The target is a GHKL domain-containing protein from Streptococcus.

Target sequence: MINIKDEAVKGVLASKILEAQGQSITVHLEVSDVFEVSRMELLDFITVLSIFLDNAIEASLDSSTKQVNVALISGETKVVIVENTIAQESINTVGIFKLGHSSKGEGRGIGLSTVREILGKYPNCSLSTQSKDYRFKQTLKIEDVV

Starting binder: MSEMEIVRELREEAQRVLPEIRDKSKDPEERKEGQELLDKLLSMSDEELEANHQSYADMEDHMFNYQKRKRN

In silico complex, binder last:
Amino acid sequence: MINIKDEAVKGVLASKILEAQGQSITVHLEVSDVFEVSRMELLDFITVLSIFLDNAIEASLDSSTKQVNVALISGETKVVIVENTIAQESINTVGIFKLGHSSKGEGRGIGLSTVREILGKYPNCSLSTQSKDYRFKQTLKIEDVV
Amino acid sequence: MSEMEIVRELREEAQRVLPEIRDKSKDPEERKEGQELLDKLLSMSDEELEANHQSYADMEDHMFNYQKRKRN
Repeated sequence: MINIKDEAVKGVLASKILEAQGQSITVHLEVSDVFEVSRMELLDFITVLSIFLDNAIEASLDSSTKQVNVALISGETKVVIVENTIAQESINTVGIFKLGHSSKGEGRGIGLSTVREILGKYPNCSLSTQSKDYRFKQTLKIEDVV
Repeated sequence: MSEMEIVRELREEAQRVLPEIRDKSKDPEERKEGQELLDKLLSMSDEELEANHQSYADMEDHMFNYQKRKRN
């Protein structure tokens, strides 16, 4: 039987990957055979994943390397990593999660206030932001067991 | 609101929250990171904190993750 939640997640990935490849972005994937989150609503997860991927695609286009790395690793802790190349050594993140804040010309904060709003409903999640070496990386961890 | 005003708000919150994480988190690694981030915060001016992109991001993430677990 097809796992409907896993199919939805894989479908979003496939759609975003096709978009990225159509813009000459190299995509590297490490995705578990089955990836399903039980302790986060499917729509919320898909929304967060879509925002990470959209931001990564947009930002990588400004870089010469144009690369996006995606990992969806299943386990008791589900791990989502979206990493992209950027035009500068690191991104200034001051205010990127605040609703209404504008970091002129960056585009990196679009949707991230929504990610924080969604994740605020889930004490079992943690979010990490890293930017160095011409890379930007969001890591989401979901404790998916009781 | 300017970026420096946002940085000052983060410093004010972090001076309150990072000691709580250091002292009360049940995760030893989270407690250790709380102390490390507090040390960095106290060693930096607001201008230095704004310019140190990773330290700023680490403090903001660490506090966000801790505080949402407190159910507020």

All structures and binding outcomes here were computed by a model, not measured.

The first mutant combined H53Q, D58Y and F64N. In the starting binder, our initial baseline, loop residue H53 hydrogen-bonded to target S90. On binder helix 4, D58 grazed target T129, and F64 lay against target R116, L119 and G120. The prediction was that binding fell sharply. No reliable pose emerged, though losing the aromatic ring is one plausible cause.

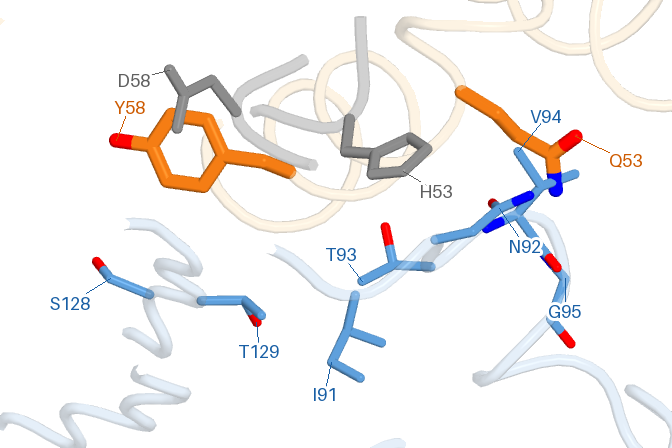
H53Q and D58Y overlaid on the earlier pose near target N92 and T129, with old side chains gray, new ones orange and target residues blue. In every panel, a dashed line is a polar contact in that particular model; the discussion ignores those that don't recur across predictions.

Next came E3T and K68R. E3, on helix 1, hydrogen-bonded to target N92, while K68, on helix 4, bonded to the backbone of target Y122 and C125. With these swapped in, the binder ended up much weaker in the model. T3 lost the N92 bond, and R68 kept its backbone bonds but traded target L119 for P123. Either change could have mattered.

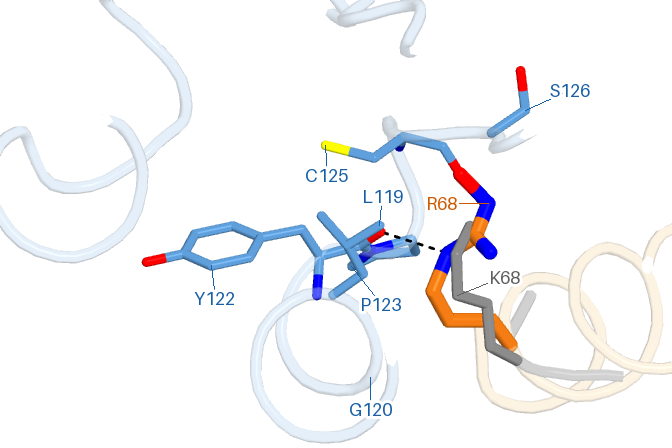
K68R beside target L119, Y122, P123 and C125.

E50F, N52D and N72Q altered helix 3 residue E50, which brushed target N92 and V94, and two loop residues without steady contacts. The resulting complex was predicted to bind more tightly than the baseline. F50 settled against N92 and V94, Q72 reached target P123, and D52 stayed free. The added packing probably helped, and all three mutations entered the baseline.

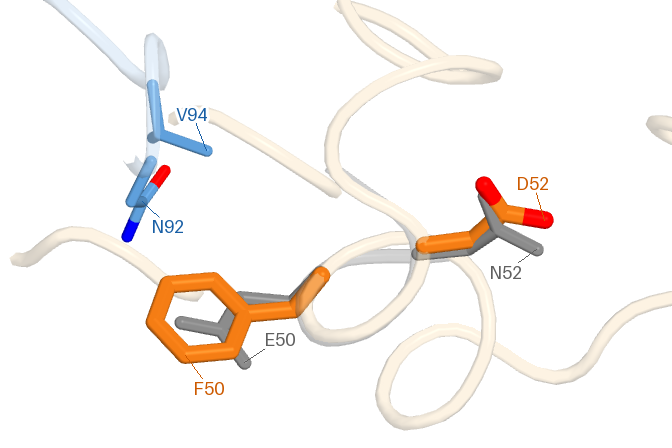
E50F and N52D with target N92 and V94.

I6F, D61I and F64Q followed. I6 touched target V94 and G95, D61 formed a salt bridge with target R116 and hydrogen bonds with T129, and F64 covered the target helix around L119. Predicted binding went far down. There was no trustworthy pose, but isoleucine cannot replace a carboxylate's bonds, and glutamine offers little nonpolar surface.

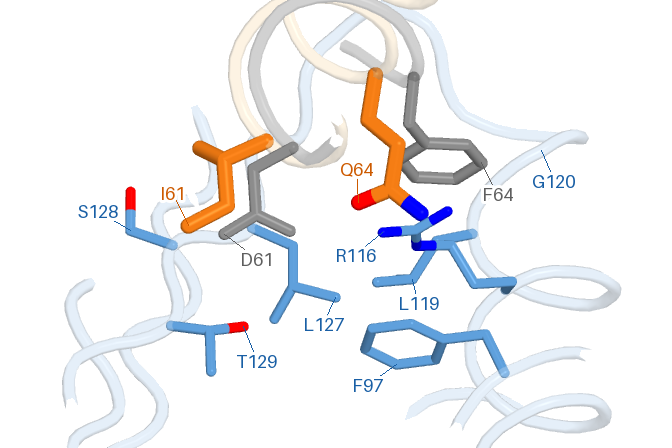
D61I and F64Q overlaid on the earlier pose near target R116, L119 and T129.

Another mutant carried E9D, F50P and Y56L. E9 skimmed target K98, while F50 and Y56 both leaned on the target loop at V94. These swaps left a weaker predicted binder. P50 only grazed target N92, L56 kept V94 but lost T93, and D9 made no lasting contact. Binder E3 and V7 also left V94, suggesting poorer coverage even though binder L10 moved in.

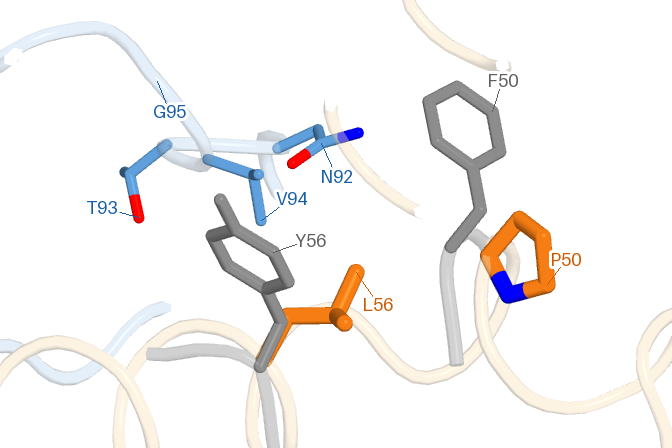
Y56L and F50P beside target N92 through G95.

F50Y, E60D and Q72N were chemically modest mutations. F50 rested on target N92 and V94, E60 lightly touched target T93, F97 and R116, and Q72 met target P123. The modelled complex bound far less tightly than the baseline. Without a dependable pose, the contacts could not explain why.

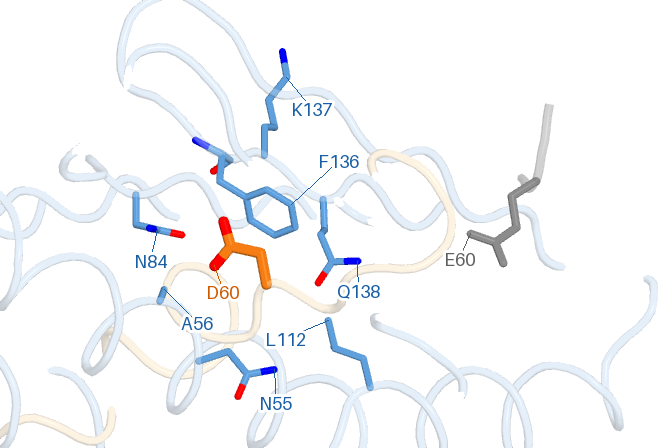
E60D overlaid on the earlier pose, with target N55, L112 and F136.

D61N and F64Y changed two binder neighbors of target R116, one pairing with its charge and the other lying against it. Binding was down in the prediction. N61 kept a backbone bond to target T129 but lost the salt bridge, which binder E60 picked up. Y64 bonded to the R116 backbone but left target L119 and G120. The new polar contacts apparently did not repay the losses.

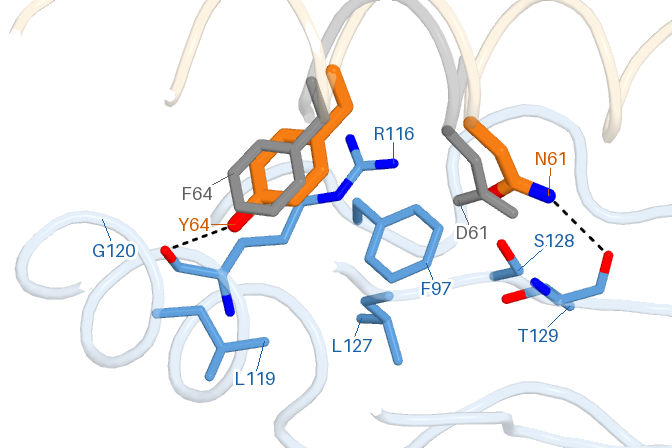
D61N and F64Y near target R116, L119, G120 and T129.

Y56Q and E60F replaced a ring resting on target T93 and V94 and an acid loosely touching target F97 and R116. The binder came out far weaker in the calculation. Its placement was uncertain, but lost loop packing or crowding by the new ring could be responsible.

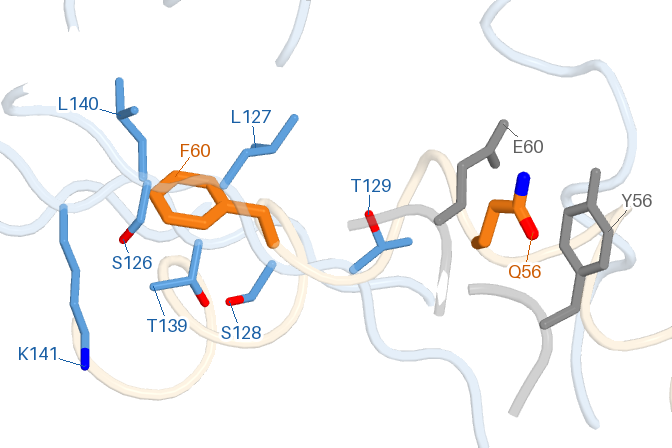
E60F and Y56Q overlaid on the earlier pose, with target S126 through T129.

H53W, E60V and F64Y came together. H53 hydrogen-bonded to target S90 and the I91 backbone, while E60 and F64 sat by target R116. This complex was predicted to hold far less tightly than the baseline. No convincing pose was found; tryptophan may have been too bulky for that polar loop contact.

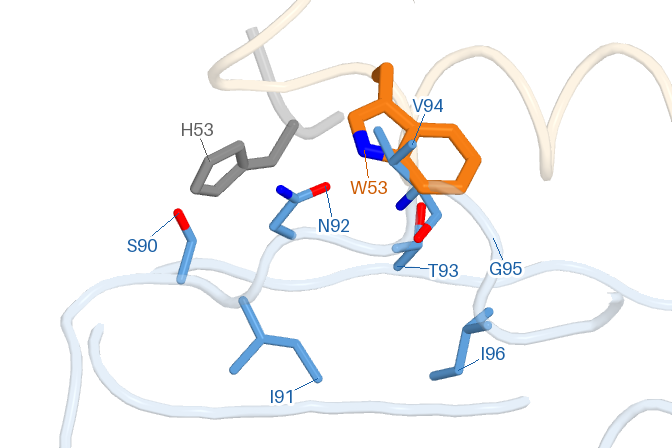
H53W overlaid on the earlier pose near target S90, I91 and N92.

E3R, F64D and Q72K each changed a charge, at positions touching target V94, the helix around L119, and P123, respectively. The model's call was that binding dropped. The binder adopted a different pose, with D64 forming a salt bridge to target R108 and neither R3 nor K72 engaged. An acid was probably a poor match for the surface F64 had covered.

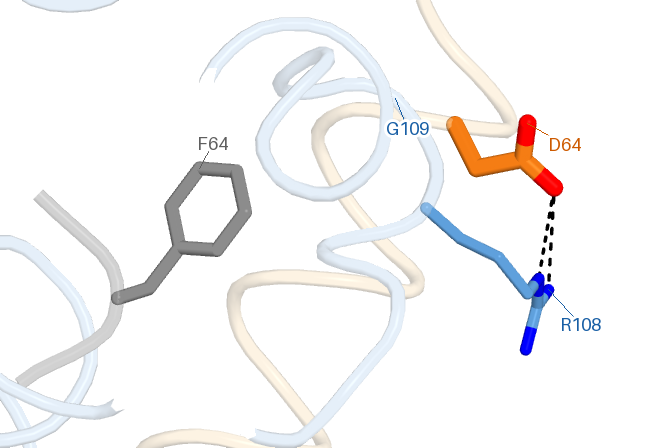
F64D near target R108 and G109, with the old binder overlaid on the new pose.

V7I and D61E each added one carbon. V7 touched target V94, and D61 linked target R116 and T129. With the pair in place, predicted binding ended up much weaker. I7 still touched V94, and E61 kept the T129 bonds but lost the salt bridge. The longer acid may have fitted badly, although neither mutation was tested alone.

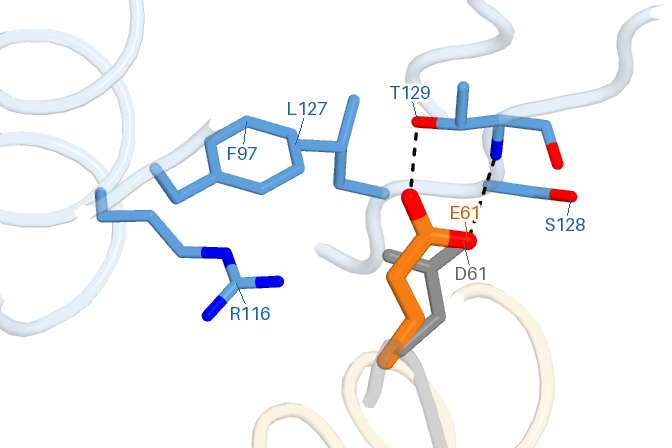
D61E beside target R116, S128 and T129.

The next mutant was F50L, H53N and E60D. F50 and H53 lay along the target loop from S90 to V94, and E60 grazed target T93, F97 and R116. The computed complex bound much less tightly than the baseline. No reliable pose resulted. E60D had appeared in an earlier large loss, making it a suspect, though position 50 changed both times too.

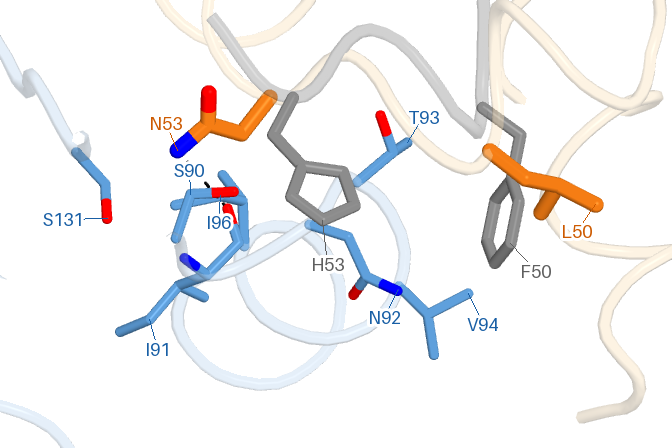
H53N and F50L with target S90, N92 and V94.

I6E, F50L and Q54E changed two residues on target V94, plus Q54, which hydrogen-bonded to the backbone of target T129 and S131. Predicted binding was about flat, so the baseline stayed. Binder E6 and E9 formed salt bridges with target K98. Meanwhile L50 loosened, E54 gave up the backbone bonds, and binder D61 lost its salt bridge. Gains and losses seemingly cancelled.

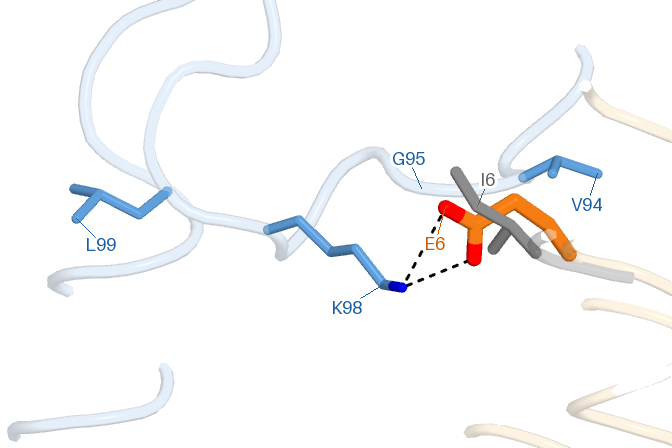
I6E beside target V94, G95 and K98.

N65V and K68M put nonpolar side chains where N65 bonded to the backbone of target L127, and K68 to that of target Y122 and C125. The swaps produced a far weaker predicted binder. The pose was unresolved, plausibly because neither new side chain can donate those hydrogen bonds.

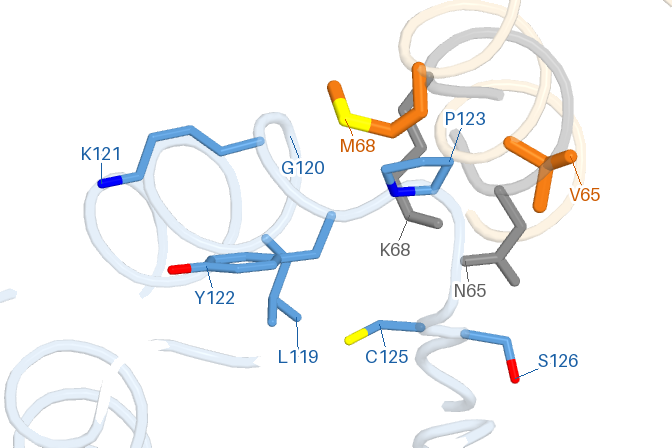
K68M and N65V overlaid on the earlier pose near target Y122, C125 and S126.

N65Q and R69K kept the chemical character of two residues that met target S126 and L127, and P123, respectively. In the model, the complex bound far less tightly than the baseline. It had no dependable pose, but glutamine's extra length might have misplaced the amide that bonded to the target backbone.

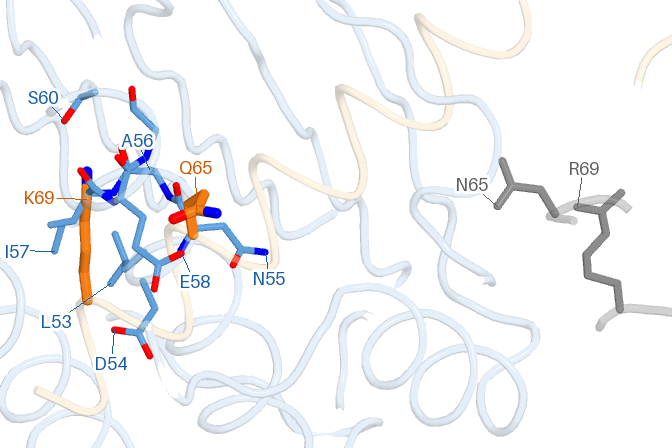
N65Q and R69K overlaid on the earlier pose, with target L53 through S60.

V7E and D61R put a charge on a residue touching target V94 and reversed the charge paired with target R116. Computed binding went steeply down. No credible pose formed. Repulsion between the arginines is a likely contributor, as is the cost of burying an acid against valine.

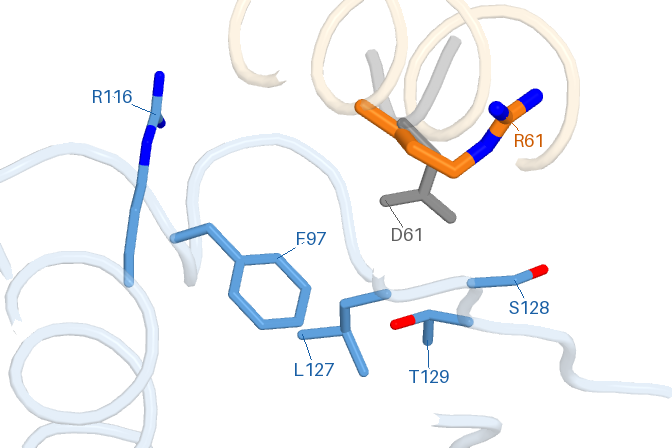
D61R with target F97, R116 and T129.

H53N and R71H changed the histidine bonded to target S90 and I91, and a helix 4 arginine with no steady partner. With these swapped in, the binder ended up stronger in the prediction. N53 hydrogen-bonded to target S90 and N92, and its backbone bonded to T93, while H71 stayed off the interface. Binder E9 also gained a salt bridge to target K98. A closer loop fit probably helped, although H53N had not been enough alongside F50L and E60D. Both mutations joined the baseline.

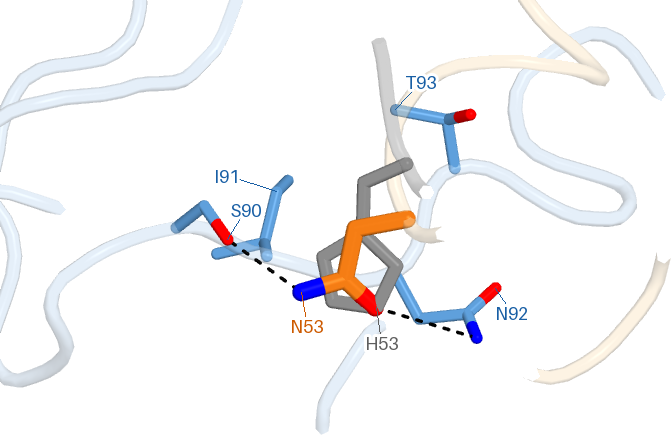
H53N beside target S90 through T93.

I6F, S45T and H71R altered I6, which touched target V94, G95 and K98, and two residues without stable target contacts. The complex was expected to bind far less tightly than the baseline. F6 shifted onto target F97, K98 and H101, and binder E9 lost its salt bridge. The ring may have disturbed the loop fit, since binder F50 and N53 also lost contacts there.

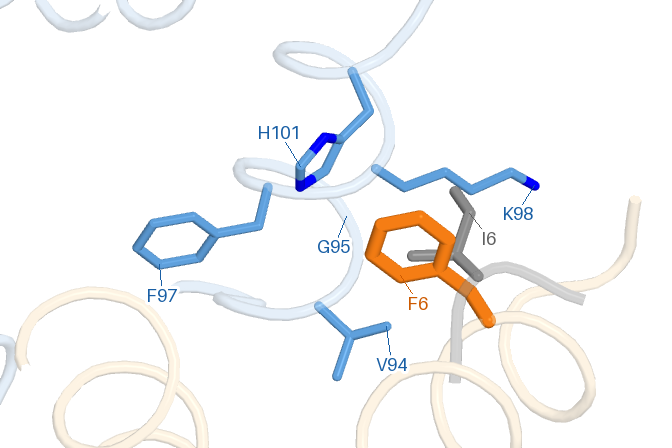
I6F near target V94, F97, K98 and H101.

E3D, Y56R and A57G were also tried. E3 brushed target V94, Y56 spanned target T93 through I96, and A57 sat against target T93 and T129. The call was a large fall in predicted binding. No pose could be trusted, but losing the ring may have cost packing, and glycine tends to destabilize helices.

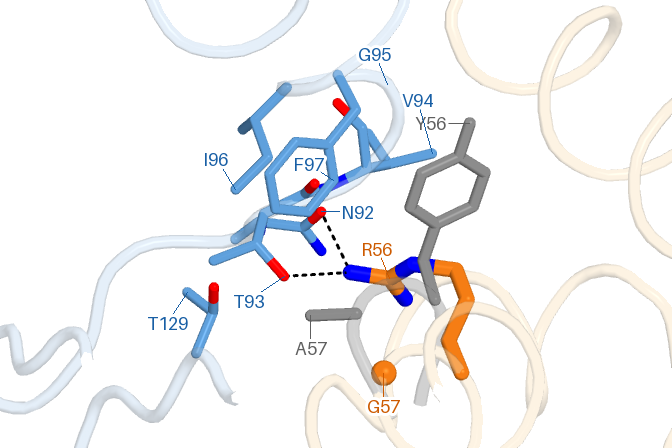
Y56R and A57G with target T93, V94, I96 and T129.

The best design overall carried E50F, N52D, H53N, R71H and N72Q. It was predicted to bind far better than the start, with a confidently modelled interface.

Final binder: MSEMEIVRELREEAQRVLPEIRDKSKDPEERKEGQELLDKLLSMSDEELFADNQSYADMEDHMFNYQKRKHQ

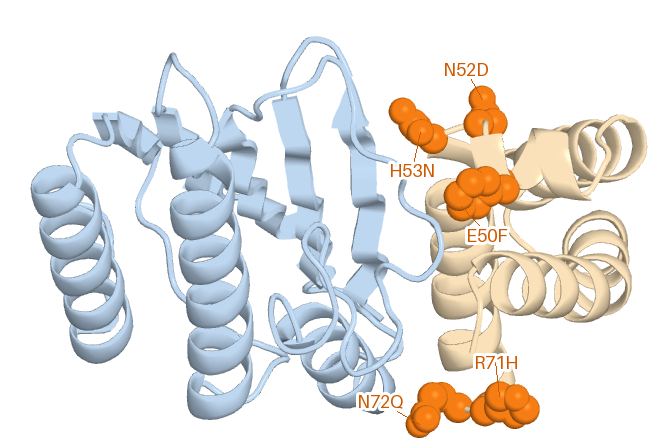
The final complex, with the target pale blue, the binder pale orange and side chains that differ from the start as orange spheres.

The predictions favor a binder that covers the target's S90 to K98 loop while laying helix 4 along the neighboring strand and helix. Around target V94, that means aliphatic side chains at binder positions 6 and 7 and aromatic ones at 50 and 56. A compact amide at binder 53 suits the loop's polar groups, and an acid at 9 can pair with target K98. Glutamate at 6 was tolerated in one combination, whereas both mutants with phenylalanine there fared badly.

Along helix 4, the favored pattern is Q54, D61, N65 and K68 hydrogen-bonding to the target backbone, a small A57 against target T93 and T129, the short acid D61 beside target R116, and F64 over target L119 and G120. Since mutations always came in groups, individual roles remain inferences. Still, the predictions argue against adding polarity at binder 64, removing hydrogen-bond donors at 65 and 68, or assuming that a conservative swap at 60, 61, 65 or 68 is harmless.